Biochemist: The target is an immunity 22 family protein from Priestia koreensis: MEKQGVVSIWLGTFASTQLLDEYTFISYDEEDDIKAPFFQDFRIDLLDVDDDFMEKEKIEKPSSSLSELLEGVSYDDIIVPQLNSTHLKRSYNTIILLYNYDYKERLRSVGNVDFIAAVHYK

The starting nanobody, numbered sequentially, is: EVQLQESGGGLVQAGGSLRLSCAASGRTFSLKDMGWFRQAPGKEREFVAEINLKDGSTYYADSVKGRFTISRDNAKNTVYLQMNSLKPEDTAVYYCAANKLPGKPYQYWGQGTQVTVSS

A model of the two together, with the target as the first chain:
């Protein structure tokens, strides 16, 4: 759901930046079909999201450290300390952040992408 | 982490032209805006120009409108500032800056490049 001052965080594994871009893109075809793989997989209502408030990155060296994965994201000095008790069970090479969105769905994982947490950034 | 590196500064006569470049490296995929600021000795850093990396829209300080043009390369990792009709008042250190969220104050800054306009 849309929620100002909250960021929802996913981690994943992608072979390339192009594949990450394709997964997170929102496209409309000529027949009014919306193709939004990430949002459809996680049942995210596009009316609750401003995609200009998405940060995403494929990281060259995979990591199981949230502080390494989230280095340099907007508000990392506020976000990362809230995740100190979160332990990753595998390495990831991809981050996806949706700002001003609070993920409330029970579905936490689809394919190689896992929902990690929703935290305050303001 | 994002690193920004400016280049193209130097000494130029009043009325001349100079082109600055800023190369972004590191985790640049979600950069939203890039821009230029300048700071003369003893003055506050001031906004010069900004380009939105998604749609290419541009914004300029009133003091440089019509004289300066911000642009980007096709790879969107380098932005340029074309400075024409330079005045001694344009003398400053020029800084490149970038952000990853709309409307947020710029969080990444370059080291700066000196531009000196002689009368």
């Amino acid at each position: 759901m849309e929620k100002q001052g909250v960021v929802s965080i996913w981690l994943g594994t992608f072979a390339s930046t192009q594949l990450l871009d394709e997964y997170t893109f929102i496209s409309y075809d000529e027949e009014d079909d919306i193709k939004a793989p990430f949002f459809q997989d996680f049942r995210i209502d596009l009316l609750d999201v401003d995609d200009d408030f998405m940060e995403k990155e494929k990281i060259e060296k995979p990591s199981s450290s949230l502080s390494e994965l989230l280095e340099g994201v907007s508000y990392d000095d506020i976000i990362v300390p809230q995740l100190n008790s979160t332990h990753l069970k595998r390495s990831y090479n991809t981050i996806i952040l949706l700002y001003n969105y609070d993920y409330k769905e029970r579905l936490r994982s689809v394919g190689n992408v896992d929902f990690i947490a929703a935290v305050h950034y303001k | 982490e994002v690193q920004l590196q400016e280049s193209g500064g130097g000494l130029v006569q009043a009325g001349g032209s100079l082109r600055l470049s800023c190369a972004a490296s590191g985790r640049t995929f979600s950069l939203k805006d890039m821009g230029w600021f300048r700071q003369a000795p003893g003055k506050e850093r001031e906004f010069v120009a900004e380009i939105n990396l998604k749609d290419g829209s541009t914004y300029y300080a009133d003091s440089v409108k019509g004289r300066f043009t911000i642009s980007r390369d096709n790879a969107k990792n380098t932005v340029y500032l074309q400075m024409n009709s330079l005045k001694p008042e344009d003398t400053a250190v020029y800084y490149c800056a970038a952000n990853k969220l709309p409307g947020k104050p710029y969080q990444y800054w370059g080291q700066g490049t000196q531009v000196t306009v002689s009368s």

Structural biologist: All structures and outcomes here are computed by a prediction model, and none has been confirmed experimentally.

Biochemist: What does R27T+F29Y do in CDR1?

Structural biologist: It underperforms severely in silico, and the model cannot place the mutant reliably. The binder's Arg27 lies against the target's Glu57 and Ile59 and hydrogen-bonds to the backbone of Glu68, Leu69 and Glu71. Threonine is probably too short for that. The binder's Phe29, resting on the target's Thr17, Leu20, Asp21 and Lys56, changes too, so this mutant cannot separate the effects.

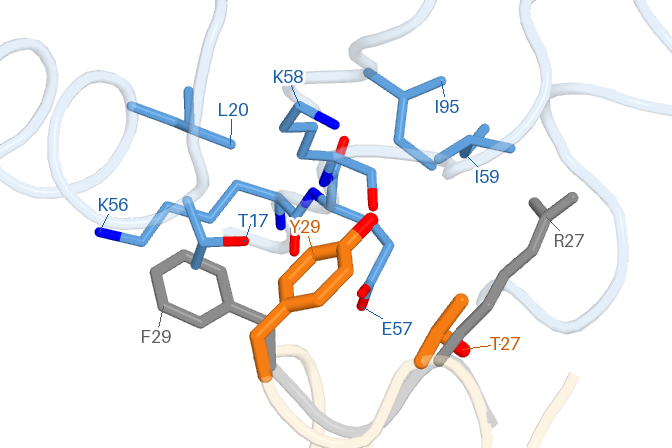
R27T+F29Y laid onto the earlier pose near the target's Thr17, Lys56, Glu57 and Ile59, with old side chains gray, new ones orange and target residues blue. In every panel, a dashed line is a polar contact in that particular model; the description keeps to bonds found in a majority of the models.

Biochemist: And S30R, in the same loop?

Structural biologist: That is predicted to be highly damaging, leaving no dependable binding mode. The binder's Ser30 sits against the target's Glu55 and hydrogen-bonds to the Lys56 backbone. So close to a strand, arginine may simply lack room.

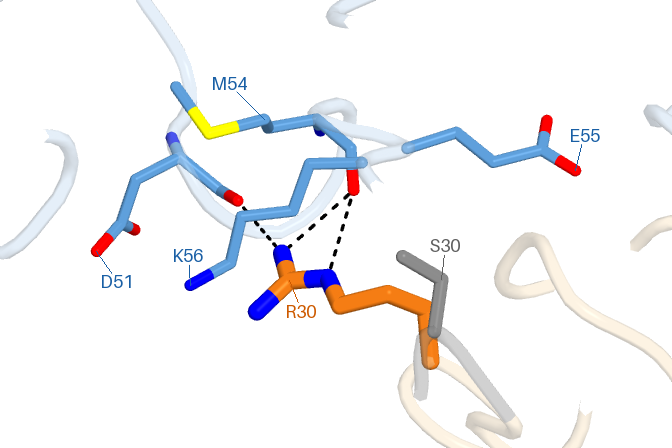
S30R beside the target's Met54, Glu55 and Lys56.

Biochemist: What about K104E+Q107R in CDR3?

Structural biologist: The calculation favors it, and it becomes the working design. The binder's Lys104 lay against the target's Ser74 and Tyr75; glutamate hydrogen-bonds to Tyr75 and forms a salt bridge with Lys122. Arginine at binder position 107 trades glutamine's hydrogen bonds to the target's Gly72 and Ser74 for a salt bridge with Asp76. Charge matching plausibly helps, though neither mutation can claim the credit alone. The binder's Phe29 also loses touch with the target's Leu20.

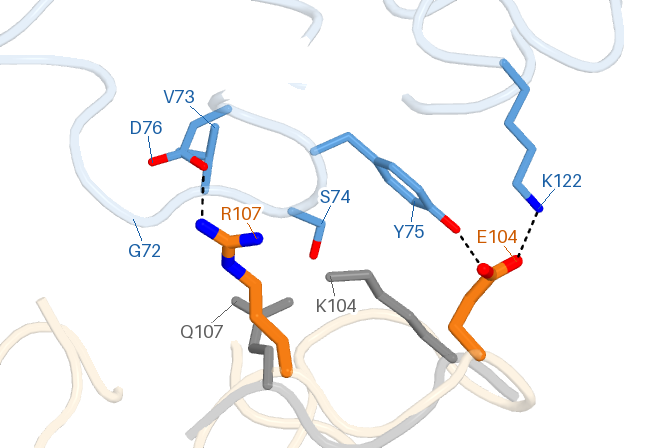
K104E+Q107R with the target's Ser74, Tyr75, Asp76 and Lys122.

Biochemist: How does L101P+Y108E fare?

Structural biologist: It is far inferior by the score, and its placement is uncertain. The binder's Leu101 nestles among the target's Phe53, Ser74, Tyr75 and Tyr99, while its Tyr108 hydrogen-bonds to the target's Gly72 backbone. Proline could distort CDR3, and glutamate brings negative charge to an acidic surface. Either might be responsible.

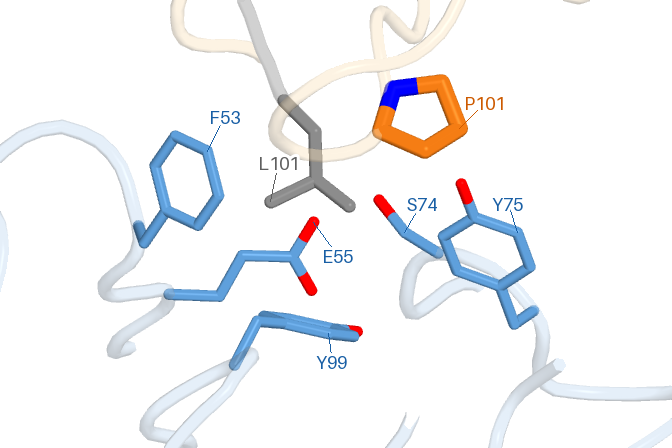
L101P near the target's Phe53, Ser74, Tyr75 and Tyr99.

Biochemist: And N52S+R107Q?

Structural biologist: The pair is predicted to be tolerated, without gain, so the working design stands. Binder position 52, in CDR2, has no consistent contact either way. Gln107 gives up the bridge to the target's Asp76 but hydrogen-bonds to the Val73 backbone, while the binder's Lys32 and Lys54 add contacts with the target's Asp52. These may offset the loss.

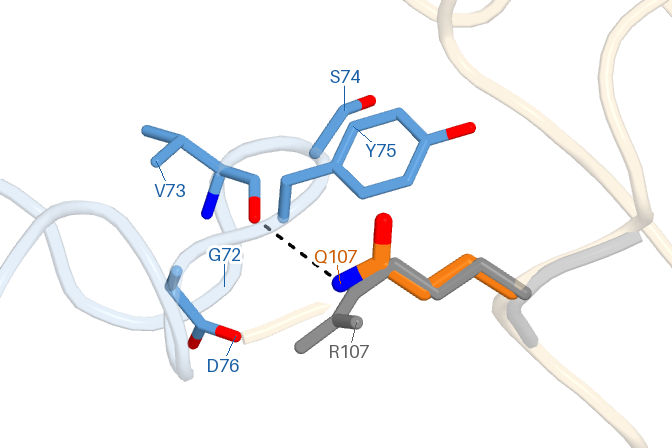
R107Q beside the target's Val73, Ser74 and Asp76.

Biochemist: What happens with R27H+Y108R?

Structural biologist: It is predicted to diminish binding sharply, and no convincing arrangement emerges. Histidine probably cannot reach all the target backbone groups that the binder's Arg27 holds. Replacing the binder's Tyr108 also risks its bond to the target's Gly72, so the blame stays unassigned.

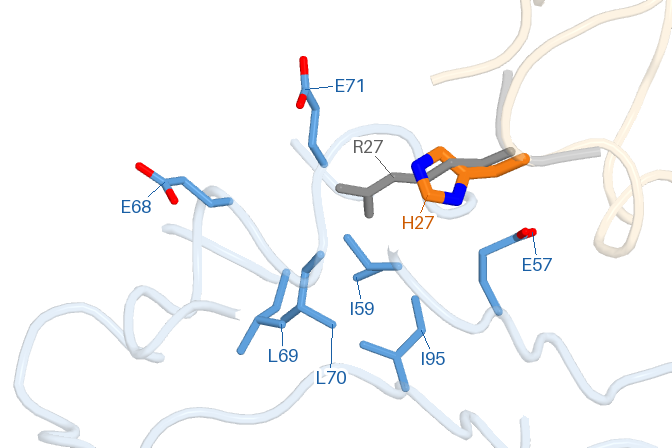
R27H laid onto the earlier pose near the target's Glu57, Ile59, Glu68, Leu69 and Glu71.

Biochemist: How about a larger ring, F29W?

Structural biologist: The mutant underperforms in silico. Tryptophan keeps phenylalanine's contacts with the target's Thr17, Asp21 and Lys56 and touches Glu57, but the backbone hydrogen bond to Glu57 disappears. The bulkier ring may nudge CDR1 away from that strand.

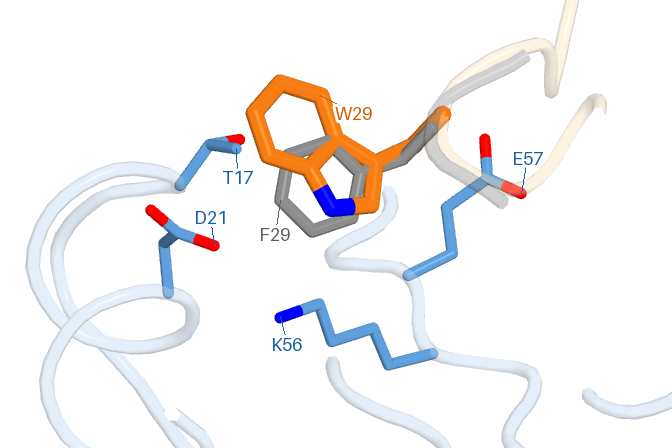
F29W among the target's Thr17, Asp21, Lys56 and Glu57.

Biochemist: What does E104V do?

Structural biologist: It is neutral by the score, and the working design keeps glutamate. Valine only grazes the target's Tyr75, losing both the hydrogen bond there and the salt bridge to Lys122. Those contacts appear dispensable, perhaps because water competes for them.

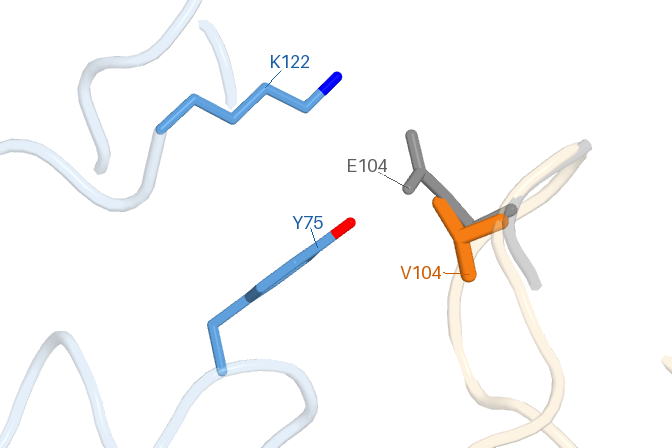
E104V with the target's Tyr75 and Lys122.

Biochemist: And K100Q, also in CDR3?

Structural biologist: The calculation strongly disfavors it and finds no trustworthy pose. The binder's Lys100 lies against the target's Glu55. Although they form no salt bridge in the working design, a positive charge beside that acid may matter, and glutamine removes it.

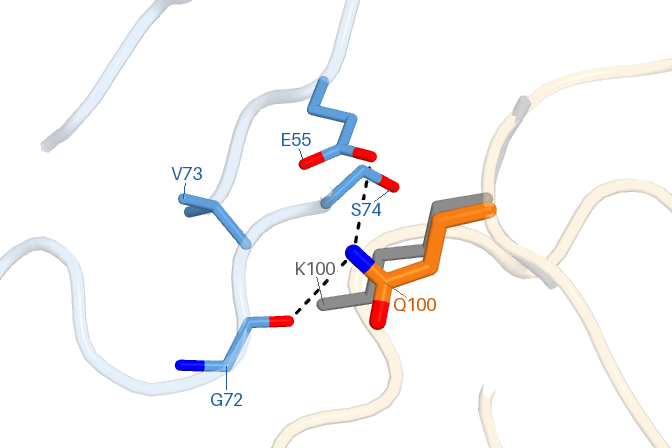
K100Q near the target's Glu55, Gly72, Val73 and Ser74.

Biochemist: What comes of F29R+L101I?

Structural biologist: It is inferior by the score. The binder's Arg29 trades contacts with the target's Thr17 and Lys56 for a salt bridge to Asp21, keeping the backbone bond to Glu57. The binder's Ile101 still touches the target's Phe53, Ser74 and Tyr99 but misses Tyr75, perhaps because it branches nearer the backbone. A new bridge from the binder's Lys100 to the target's Glu55 does not rescue the pair.

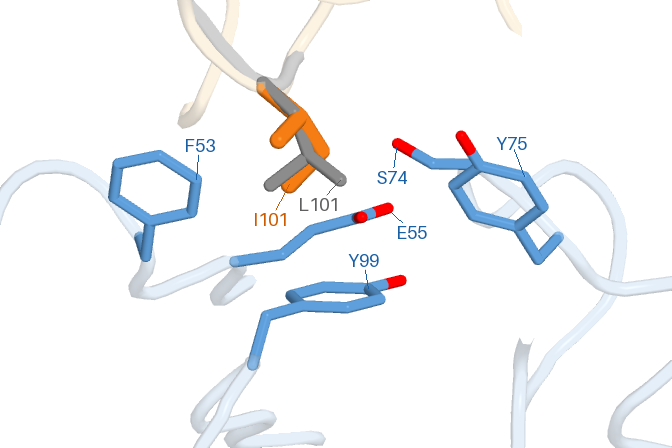
L101I among the target's Phe53, Ser74, Tyr75 and Tyr99.

Biochemist: What about D33Q in CDR1?

Structural biologist: It is predicted to be advantageous and joins the working design. Neither side chain touches the target consistently, so direct contacts don't explain this. The neighboring binder residue, Lys32, gains a hydrogen bond to the target's Asp52 backbone. Removing a negative charge may also suit this acidic target.

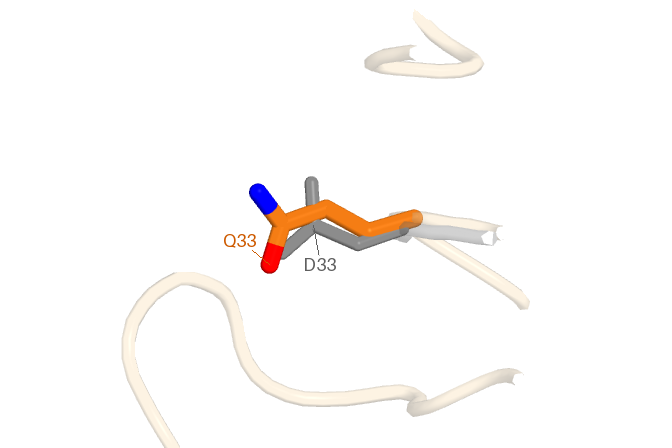
D33Q, with no target residue close enough to be drawn.

Biochemist: And K32H next door?

Structural biologist: That is predicted to diminish binding. The binder's Lys32 hydrogen-bonds to the backbone of the target's Asp52 and Met54, whereas histidine, shorter and mostly uncharged, merely touches Asp52. The binder's Lys54 also loses its salt bridge to that aspartate. A new bond from the binder's Arg107 to the target's Val73 backbone apparently cannot compensate.

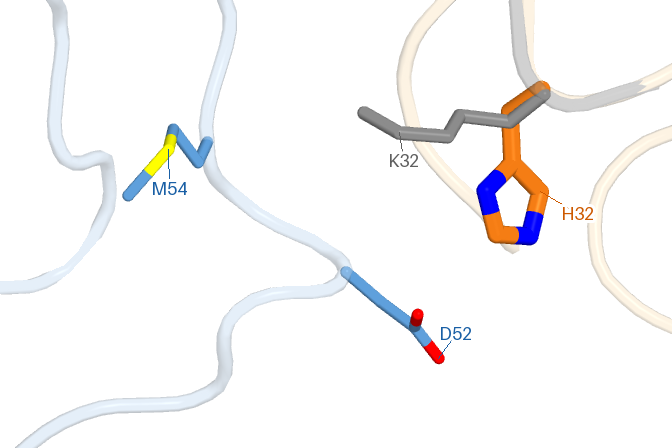
K32H beside the target's Asp52 and Met54.

Biochemist: How does S30F+L101T do?

Structural biologist: It underperforms by a wide margin in silico, with no reliable fit to inspect. Phenylalanine may crowd the target's Glu55 and Lys56 where serine fits, and threonine offers less nonpolar surface than leucine to the target's Phe53, Tyr75 and Tyr99. Either could account for it.

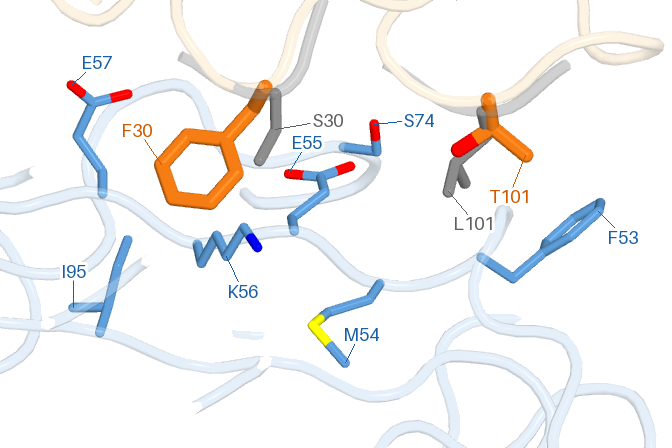
S30F+L101T laid onto the earlier pose near the target's Phe53, Glu55, Lys56 and Ser74.

Biochemist: What does F29Y do alone?

Structural biologist: It is predicted to be tolerated, leaving the working design unchanged. Tyrosine preserves phenylalanine's contacts and adds a hydrogen bond to the target's Asp21, while the binder's Arg107 gains a bridge to the target's Asp77, all without net benefit. This implicates R27T in the earlier pair, although the background has since changed.

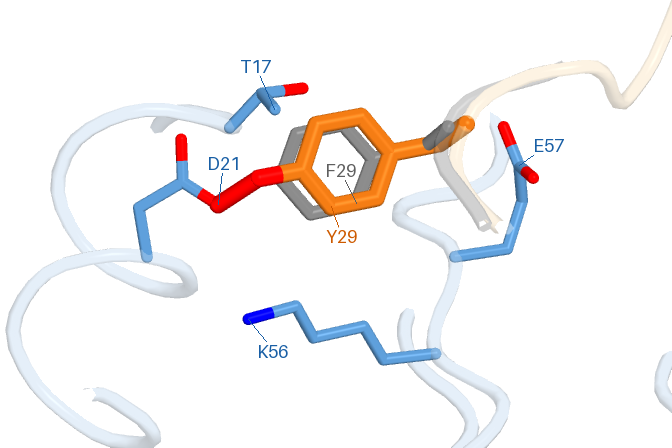
F29Y among the target's Thr17, Asp21, Lys56 and Glu57.

Biochemist: And F29R alone?

Structural biologist: It comes out level in silico, so phenylalanine stays. Arginine loses the target's Thr17 but bridges to Asp21 and lies along Lys56 and Glu57; the binder's Arg107 gains contacts with the target's Ser74. Like tyrosine and unlike tryptophan, it keeps the backbone bond to Glu57, which may matter more than a ring. L101I thus looks the likelier liability in F29R+L101I, though that mutant lacked D33Q.

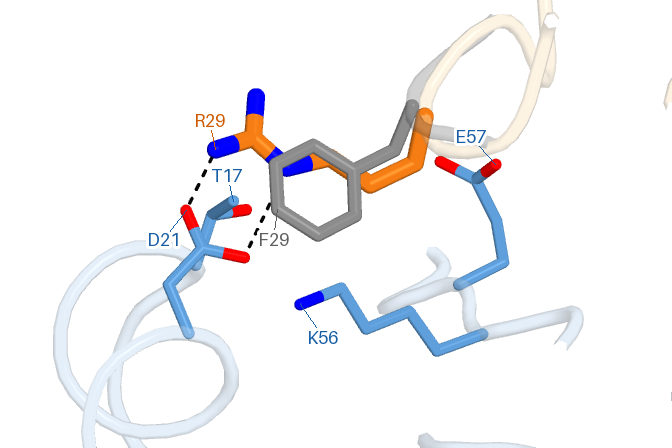
F29R among the target's Thr17, Asp21, Lys56 and Glu57.

Biochemist: Which design is best overall?

Structural biologist: The one carrying D33Q+K104E+Q107R, which far outperforms the start in silico, with a moderately confident predicted interface: EVQLQESGGGLVQAGGSLRLSCAASGRTFSLKQMGWFRQAPGKEREFVAEINLKDGSTYYADSVKGRFTISRDNAKNTVYLQMNSLKPEDTAVYYCAANKLPGEPYRYWGQGTQVTVSS

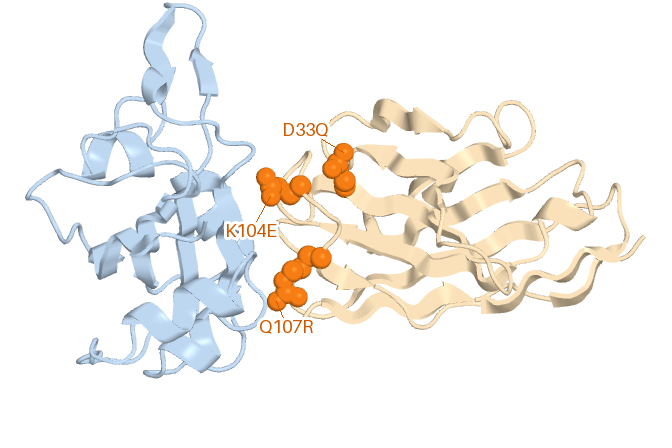
The final complex, with the target pale blue, the binder pale orange and the side chains that differ from the start as orange spheres.

Biochemist: What does this target want from a binder?

Structural biologist: The predictions favor a CDR1 that hydrogen-bonds to the target's backbone: arginine at binder position 27, a small serine at 30 and lysine at 32. Position 29 accepts phenylalanine, tyrosine or arginine, and uncharged glutamine is preferred to aspartate at 33.

In CDR3, they favor lysine at 100 beside the target's Glu55 and leucine at 101 against its aromatic patch. Glutamate at 104 and arginine at 107 help as a pair, though each seems replaceable. Tyrosine at 108 is prudent to keep, but it only changes alongside other mutations, as do the residues at 27 and 101.

The calculations argue against bulk at 30, tryptophan at 29 and removing the positive charges at 27, 32 or 100. An extra salt bridge alone is no assurance of stronger predicted binding.